The target is a dirigent protein from Fagales, possibly a single domain of it.

Target sequence: MATNLVPKRLKNLFLVLVLANITYLAKATEPKKATLSLYFHDAPDRCDSNVKVIPVTRIAGKAWNVPKTGTVIVTEDLITKNSGQNSAEVGRAKGMYVTAGSNGLDSQVSISIEFTDEEYKGSTIEIQGISNQFMPDAEVSVVGGTGKFRFARGYATFATHHLDIPNRYAIIRCDITVQLHCC

Starting minibinder: GLDEEDEKVLEKYAKIVEEYKKLKKKAKKKAKGKSPEEKIKLEEKIEEWVKKFNTGRLARVVDIVEERLEERR

A model of the two together, with the target as the first chain:
Amino acid sequence: MATNLVPKRLKNLFLVLVLANITYLAKATEPKKATLSLYFHDAPDRCDSNVKVIPVTRIAGKAWNVPKTGTVIVTEDLITKNSGQNSAEVGRAKGMYVTAGSNGLDSQVSISIEFTDEEYKGSTIEIQGISNQFMPDAEVSVVGGTGKFRFARGYATFATHHLDIPNRYAIIRCDITVQLHCC
Amino acid sequence: GLDEEDEKVLEKYAKIVEEYKKLKKKAKKKAKGKSPEEKIKLEEKIEEWVKKFNTGRLARVVDIVEERLEERR
């Protein structure tokens, strides 16, 4: 069969329409990014309500010392949208920081952000990674989430925003960048 | 006693605590006779300094750090 029954013009139009649909679908499926700047309020443990220090390793015959490898800090921090103490609540950060590694300065961060604000209520972001106490630019991973953050991946940084040593109070700024995916 | 690695960790936290106390004392001295707005600006300088660190954990263990500082001083 030497004759092509499909006109060249119709073949070119079909190719253009196929390419246009592929381009449209690729744009429609690009991951969306969300950026969040959150303020964690690390309030004093006056009533054993928000933060606890739990030493999970103890050398027999020695008093508990400065935070070292094996120290676990279990936390529940209020999260606000702005740094002021009367700022609107966005959620709660629950989890732990474990001093890990031989230098005593690295903390394995394992925290869940539970949102309570109108935009994200019921959703979570899950953060994991090593955070060094003297490197606010160091990144930890967003390893997932639930609700509006299902399948999310990204990174976060922590930096001290406010420190009130007499009152044992700190505000930590957490900057989060996530890519959001649908199934 | 502390071993050498514990001493190094203690010294890093102690330097932050000592510098914080120095800055607060200096700001308090400079604020003498100043308006409330000027006092707030002096405190804002301390806020800028703390942004160089990720030290929220310090607020939870500061009593231990200060106890050890007193024992070493």

All structures and binding outcomes here are predictions drawn from modelled interfaces, not measurements.

## Design 1: Y20F

Let's talk about Y20F. The template is the best design so far, at first the starting binder. Its Tyr20, in helix 1, lies against the target's Leu163, Ile165 and Pro166 and hydrogen-bonds to the backbone of Leu163 and Ile165.

The edit is predicted to hurt binding and is dropped. No reliable bound arrangement emerges. Phenylalanine keeps the ring but lacks the hydroxyl, which suggests that those hydrogen bonds help anchor the helix.

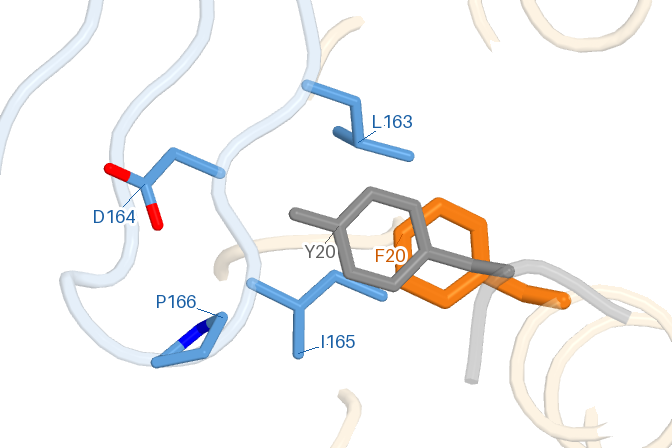
Y20F beside target Leu163, Ile165 and Pro166, with the old side chain gray, the new one orange and target residues blue. These views use one predicted model apiece and draw its polar contacts as dashes; only those that persist from model to model count as bonds in the text.

## Design 2: K52E

K52E reverses a charge in helix 2, where Lys52 only grazes the target's Phe134 and Pro136.

Placed in the template, it shifts predicted binding very unfavorably and is discarded. The complex cannot be modelled with confidence. Such faint contacts do not explain the loss, though the charge may matter to the binder's own fold.

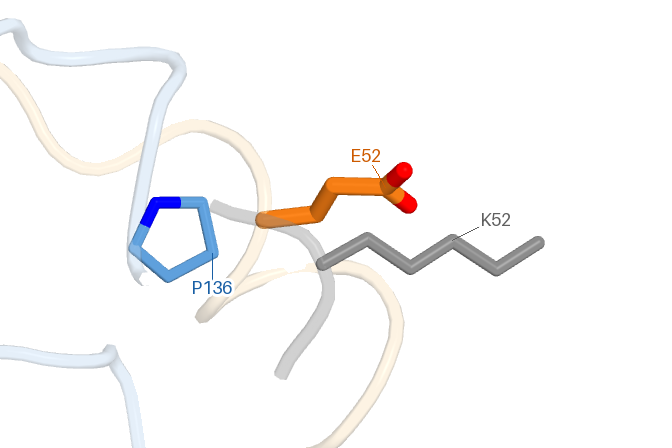
K52E near target Pro136, with the variant laid onto the earlier design's pose.

## Design 3: K51S

Next is the K51S variant. The binder's Lys51, also in helix 2, brushes the target's Pro136, Thr160 and His161.

Predicted binding is on par with the template's, and the template stays. Ser51 lightly touches target Pro136, Ala159 and Thr160. The long, charged side chain appears dispensable here.

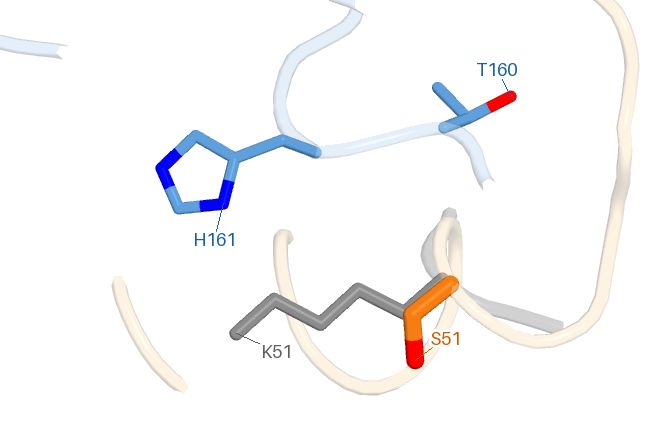
K51S near target Thr160 and His161.

## Design 4: V17A

Consider V17A, which shortens a helix 1 residue in marginal contact with the target's Ile165.

It hurts predicted binding and is not kept. The model finds no dependable placement for the binder. Valine may support the packing around binder Tyr20, but its target contact alone explains little.

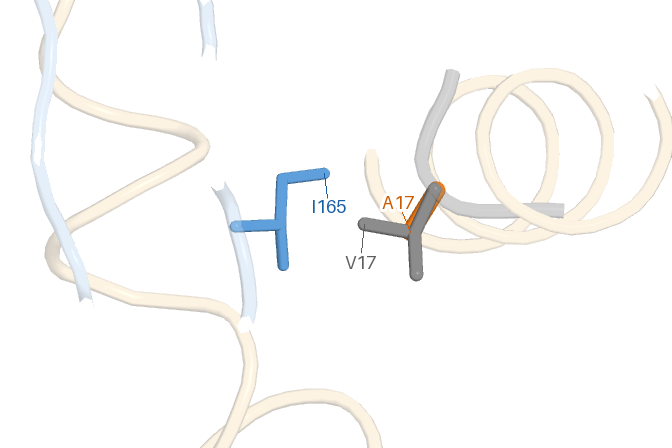
V17A near target Ile165.

## Design 5: A59I

A59I enlarges a helix 3 residue that rests against the target's Arg168 and Tyr169.

It shifts predicted binding favorably, and this design becomes the template. Ile59 keeps those neighbors and also reaches target Pro44, Leu163 and Ala170, probably filling a hydrophobic space that alanine leaves open. Nearby, binder Arg60 gains a hydrogen bond to target Thr75 while losing contact with Val51.

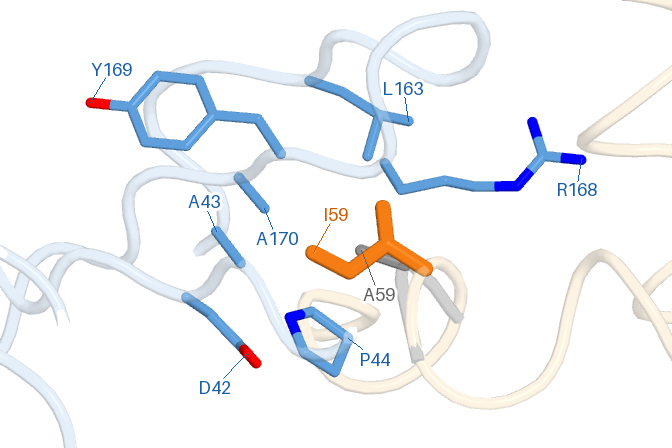
A59I among target Pro44, Leu163, Arg168, Tyr169 and Ala170.

## Design 6: G1S

The G1S variant changes the binder's first residue, which makes no lasting contact with the target.

Its computed binding matches the template's, so Gly1 stays. Serine finds no steady partner either, as expected for a loose chain end.

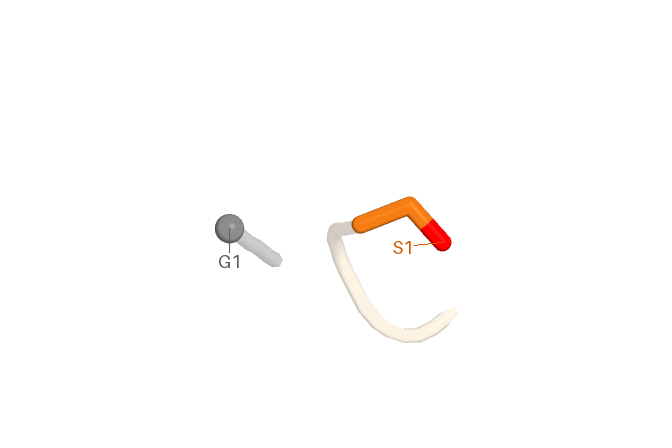
G1S, with the old binder laid onto the new pose and no target residue close enough to draw.

## Design 7: Y13L

Let's turn to Y13L. In helix 1 of the template, Tyr13 skims the target's Pro67, Leu105 and Gln133.

The edit is predicted to hurt binding and is set aside. Leu13 sits against target Pro67 and Phe134, but binder Phe53 loses its Phe134 contact and binder Arg57 its hydrogen bond to target Ser107. Tyrosine may hold the surrounding interface in shape better than the smaller leucine.

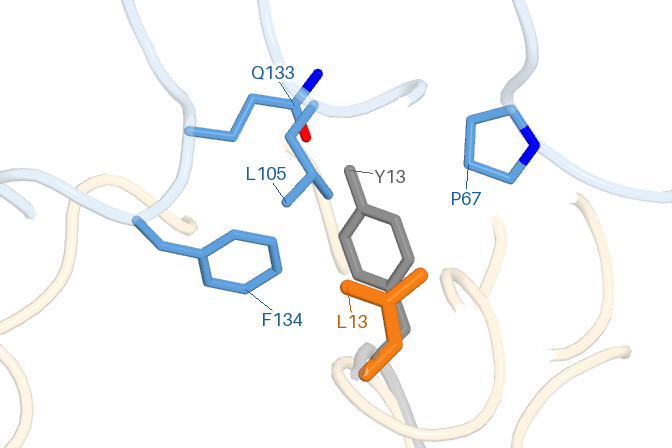
Y13L among target Pro67, Leu105, Gln133 and Phe134.

## Design 8: V61F

V61F puts an aromatic ring in helix 3, where Val61 leans on the target's Trp64.

It leaves predicted binding about where it was, and the template keeps valine. Phe61 meets target Val66, Pro67, Thr71 and Ile73 instead of Trp64. The ring seems to trade one greasy surface for another, so broader contact need not mean a better design.

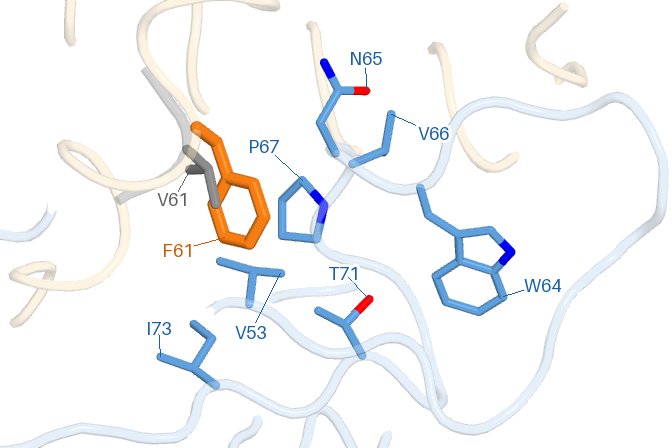
V61F among target Trp64, Val66, Pro67, Thr71 and Ile73.

## Design 9: K51V

The K51V variant revisits the helix 2 lysine that brushes the target's Pro136, Thr160 and His161.

Its predicted binding is far weaker than the template's, and it is dropped. No trustworthy complex emerges. Since serine is tolerated in design 3, losing the charge is an unlikely explanation. Valine branches close to the backbone and may strain or crowd this end of the helix.

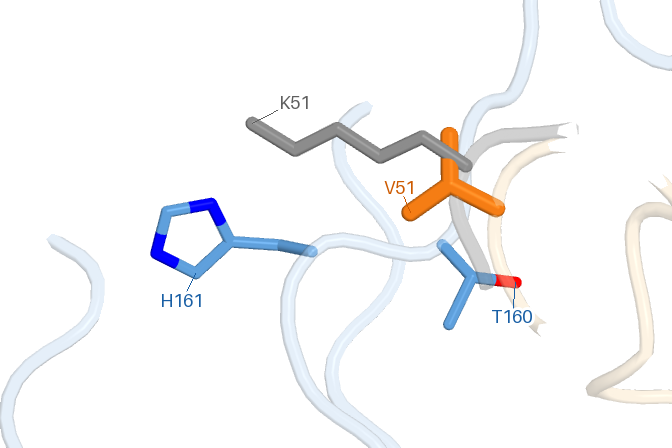
K51V near target Thr160 and His161.

## Design 10: F53Y+T55A

Now consider F53Y+T55A, flanking the turn between helices 2 and 3. Binder Phe53 lies against the target's Phe134, and the backbones of both Phe53 and Thr55 hydrogen-bond to target Thr160.

The pair helps predicted binding, and both edits enter the template. Tyr53 only grazes target Phe134 and Met135, while Ala55 takes up contact with Phe134 and keeps its backbone bond to Thr160. Binder Asn54 loses hydrogen bonds to target Ser131 and Gln133, and binder Lys12 gains one to the backbone of target Asn103. The turn may settle into a better fit, but neither edit can be credited alone.

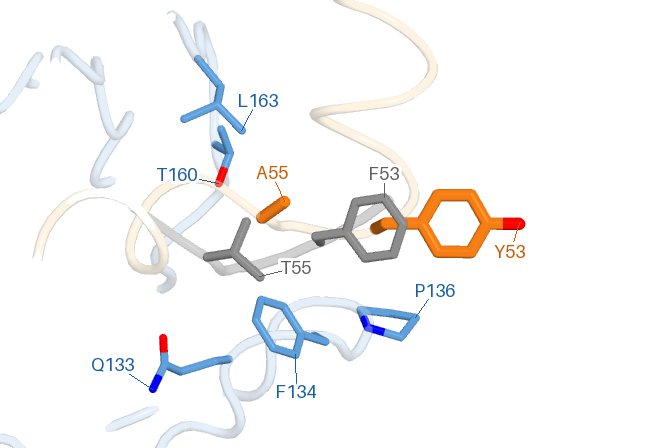
F53Y+T55A near target Gln133, Phe134, Pro136 and Thr160.

## Design 11: K21Y

K21Y replaces a helix 1 lysine that has no steady partner on the target.

It shifts predicted binding favorably and is carried forward. Tyr21 lies against target Ile165 and Pro166, alongside binder Tyr20. Covering more of this nonpolar patch probably outweighs what is lost elsewhere, including a salt bridge from binder Asp3 to target Lys62.

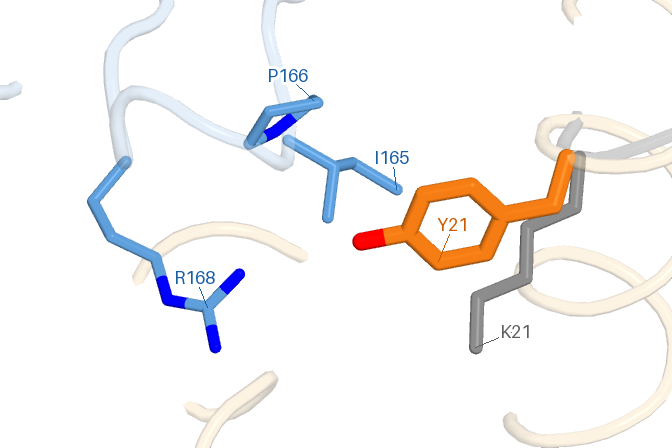
K21Y beside target Ile165, Pro166 and Arg168.

## Design 12: K12F+R57P

The K12F+R57P variant changes helices 1 and 3. Binder Lys12 touches the target's Leu105 and hydrogen-bonds to the Asn103 backbone. Binder Arg57 lies along target Tyr97 and Phe158 and hydrogen-bonds to Ser131.

Predicted binding is weaker than the template's, so neither edit is kept. Phe12 contacts target Leu105 and Phe134, while Pro57 contacts only Gln133. Both side-chain hydrogen bonds disappear, and proline lacks arginine's reach. Either edit, or both, could be responsible.

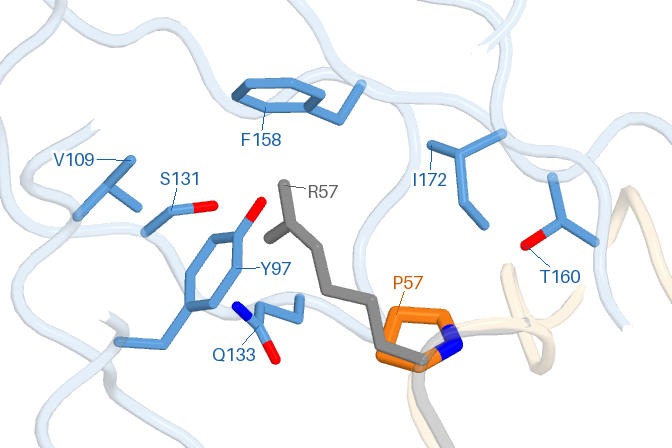
R57P near target Tyr97, Ser131, Gln133 and Phe158.

## Design 13: I64A

Let's look at I64A. In helix 3, the binder's Ile64 nestles against the target's Trp64 and Asn65.

The edit hurts predicted binding and is discarded. Ala64 retains only the tryptophan contact, and binder Leu2 also loses target Asn65. Isoleucine's bulk probably helps seat this target loop against the binder.

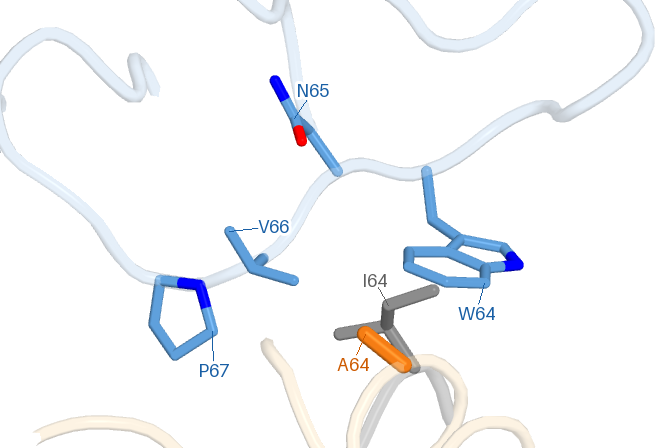
I64A beside target Trp64, Asn65, Val66 and Pro67.

## Design 14: Y20H+Y21N

Y20H+Y21N replaces the neighboring tyrosines of helix 1. Both cover the target's Ile165 and Pro166, and Tyr20 also touches Leu163 and hydrogen-bonds to the Leu163 and Ile165 backbone.

Together the edits shift predicted binding unfavorably, and the tyrosines stay. His20 keeps the bond to target Leu163 but loses the bond to Ile165 and the contact with Pro166. Asn21 hardly reaches the patch. Smaller, more polar residues probably cover it poorly, consistent with designs 1 and 11, though their separate effects are unresolved.

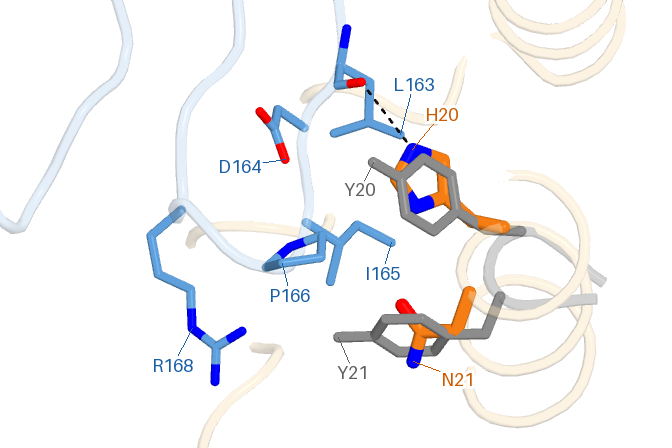
Y20H+Y21N near target Leu163, Asp164, Ile165 and Pro166.

## Design 15: L10I

The L10I variant moves a side-chain branch in helix 1, where Leu10 just reaches the target's Val66.

Its predicted binding is weaker than the template's, and leucine stays. Ile10 makes firmer contact with Val66, yet binder Leu2, Val9 and Ile59 lose target Asn65, Gly104 and Leu163, respectively. The altered shape may nudge the binder out of its fit.

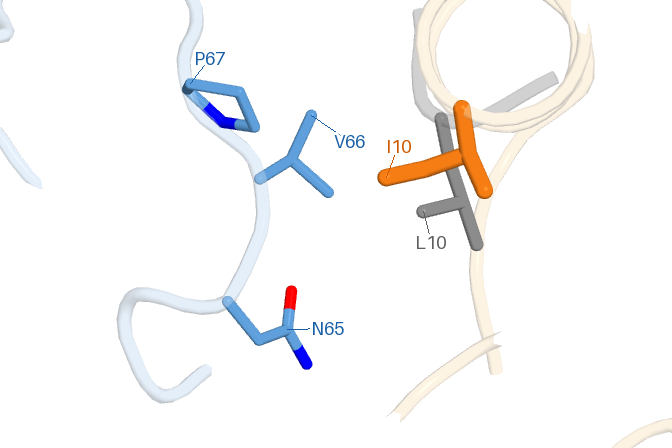
L10I near target Asn65, Val66 and Pro67.

## What the target wants

The best overall is design 11, which carries K21Y+F53Y+T55A+A59I. Its modelled interface is confident, and its predicted binding is far better than the starting binder's.

Final sequence: GLDEEDEKVLEKYAKIVEEYYKLKKKAKKKAKGKSPEEKIKLEEKIEEWVKKYNAGRLIRVVDIVEERLEERR

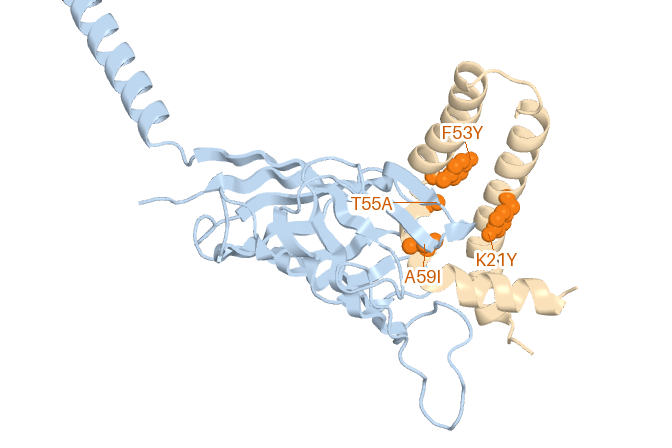
The final complex, with the target pale blue, the binder pale orange and side chains that differ from the start as orange spheres.

The predictions favor nonpolar coverage of the target region from Leu163 to Ala170. Binder position 59 suits a substantial aliphatic residue such as isoleucine. Positions 20 and 21 suit tyrosines over target Ile165 and Pro166, with the hydroxyl at 20 bonding to the target backbone.

At the binder's turn, they favor Tyr53 and Ala55 as a pair, with the backbone at 55 and 56 bonding to target Thr160. Binder Tyr13 covers target Pro67, Leu105 and Phe134, while Ile64 supplies bulk against Trp64 and Asn65.

Long, charged side chains complete the modelled interface. Binder Lys12 and Arg57, tested only together, hydrogen-bond to target Asn103 and Ser131. Binder Arg60 forms salt bridges with target Asp42 and Asp77, and binder Asp6 with target Lys68. Binder Asp63 and Glu66 pair with target Arg168. These salt bridges are not tested by edits.

The predictions argue against shrinking binder residues 13, 17 or 64, removing the hydroxyl at 20, or placing isoleucine at 10, valine at 51 or glutamate at 52. Several of these positions scarcely touch the target, so a faint contact does not make a residue free to change.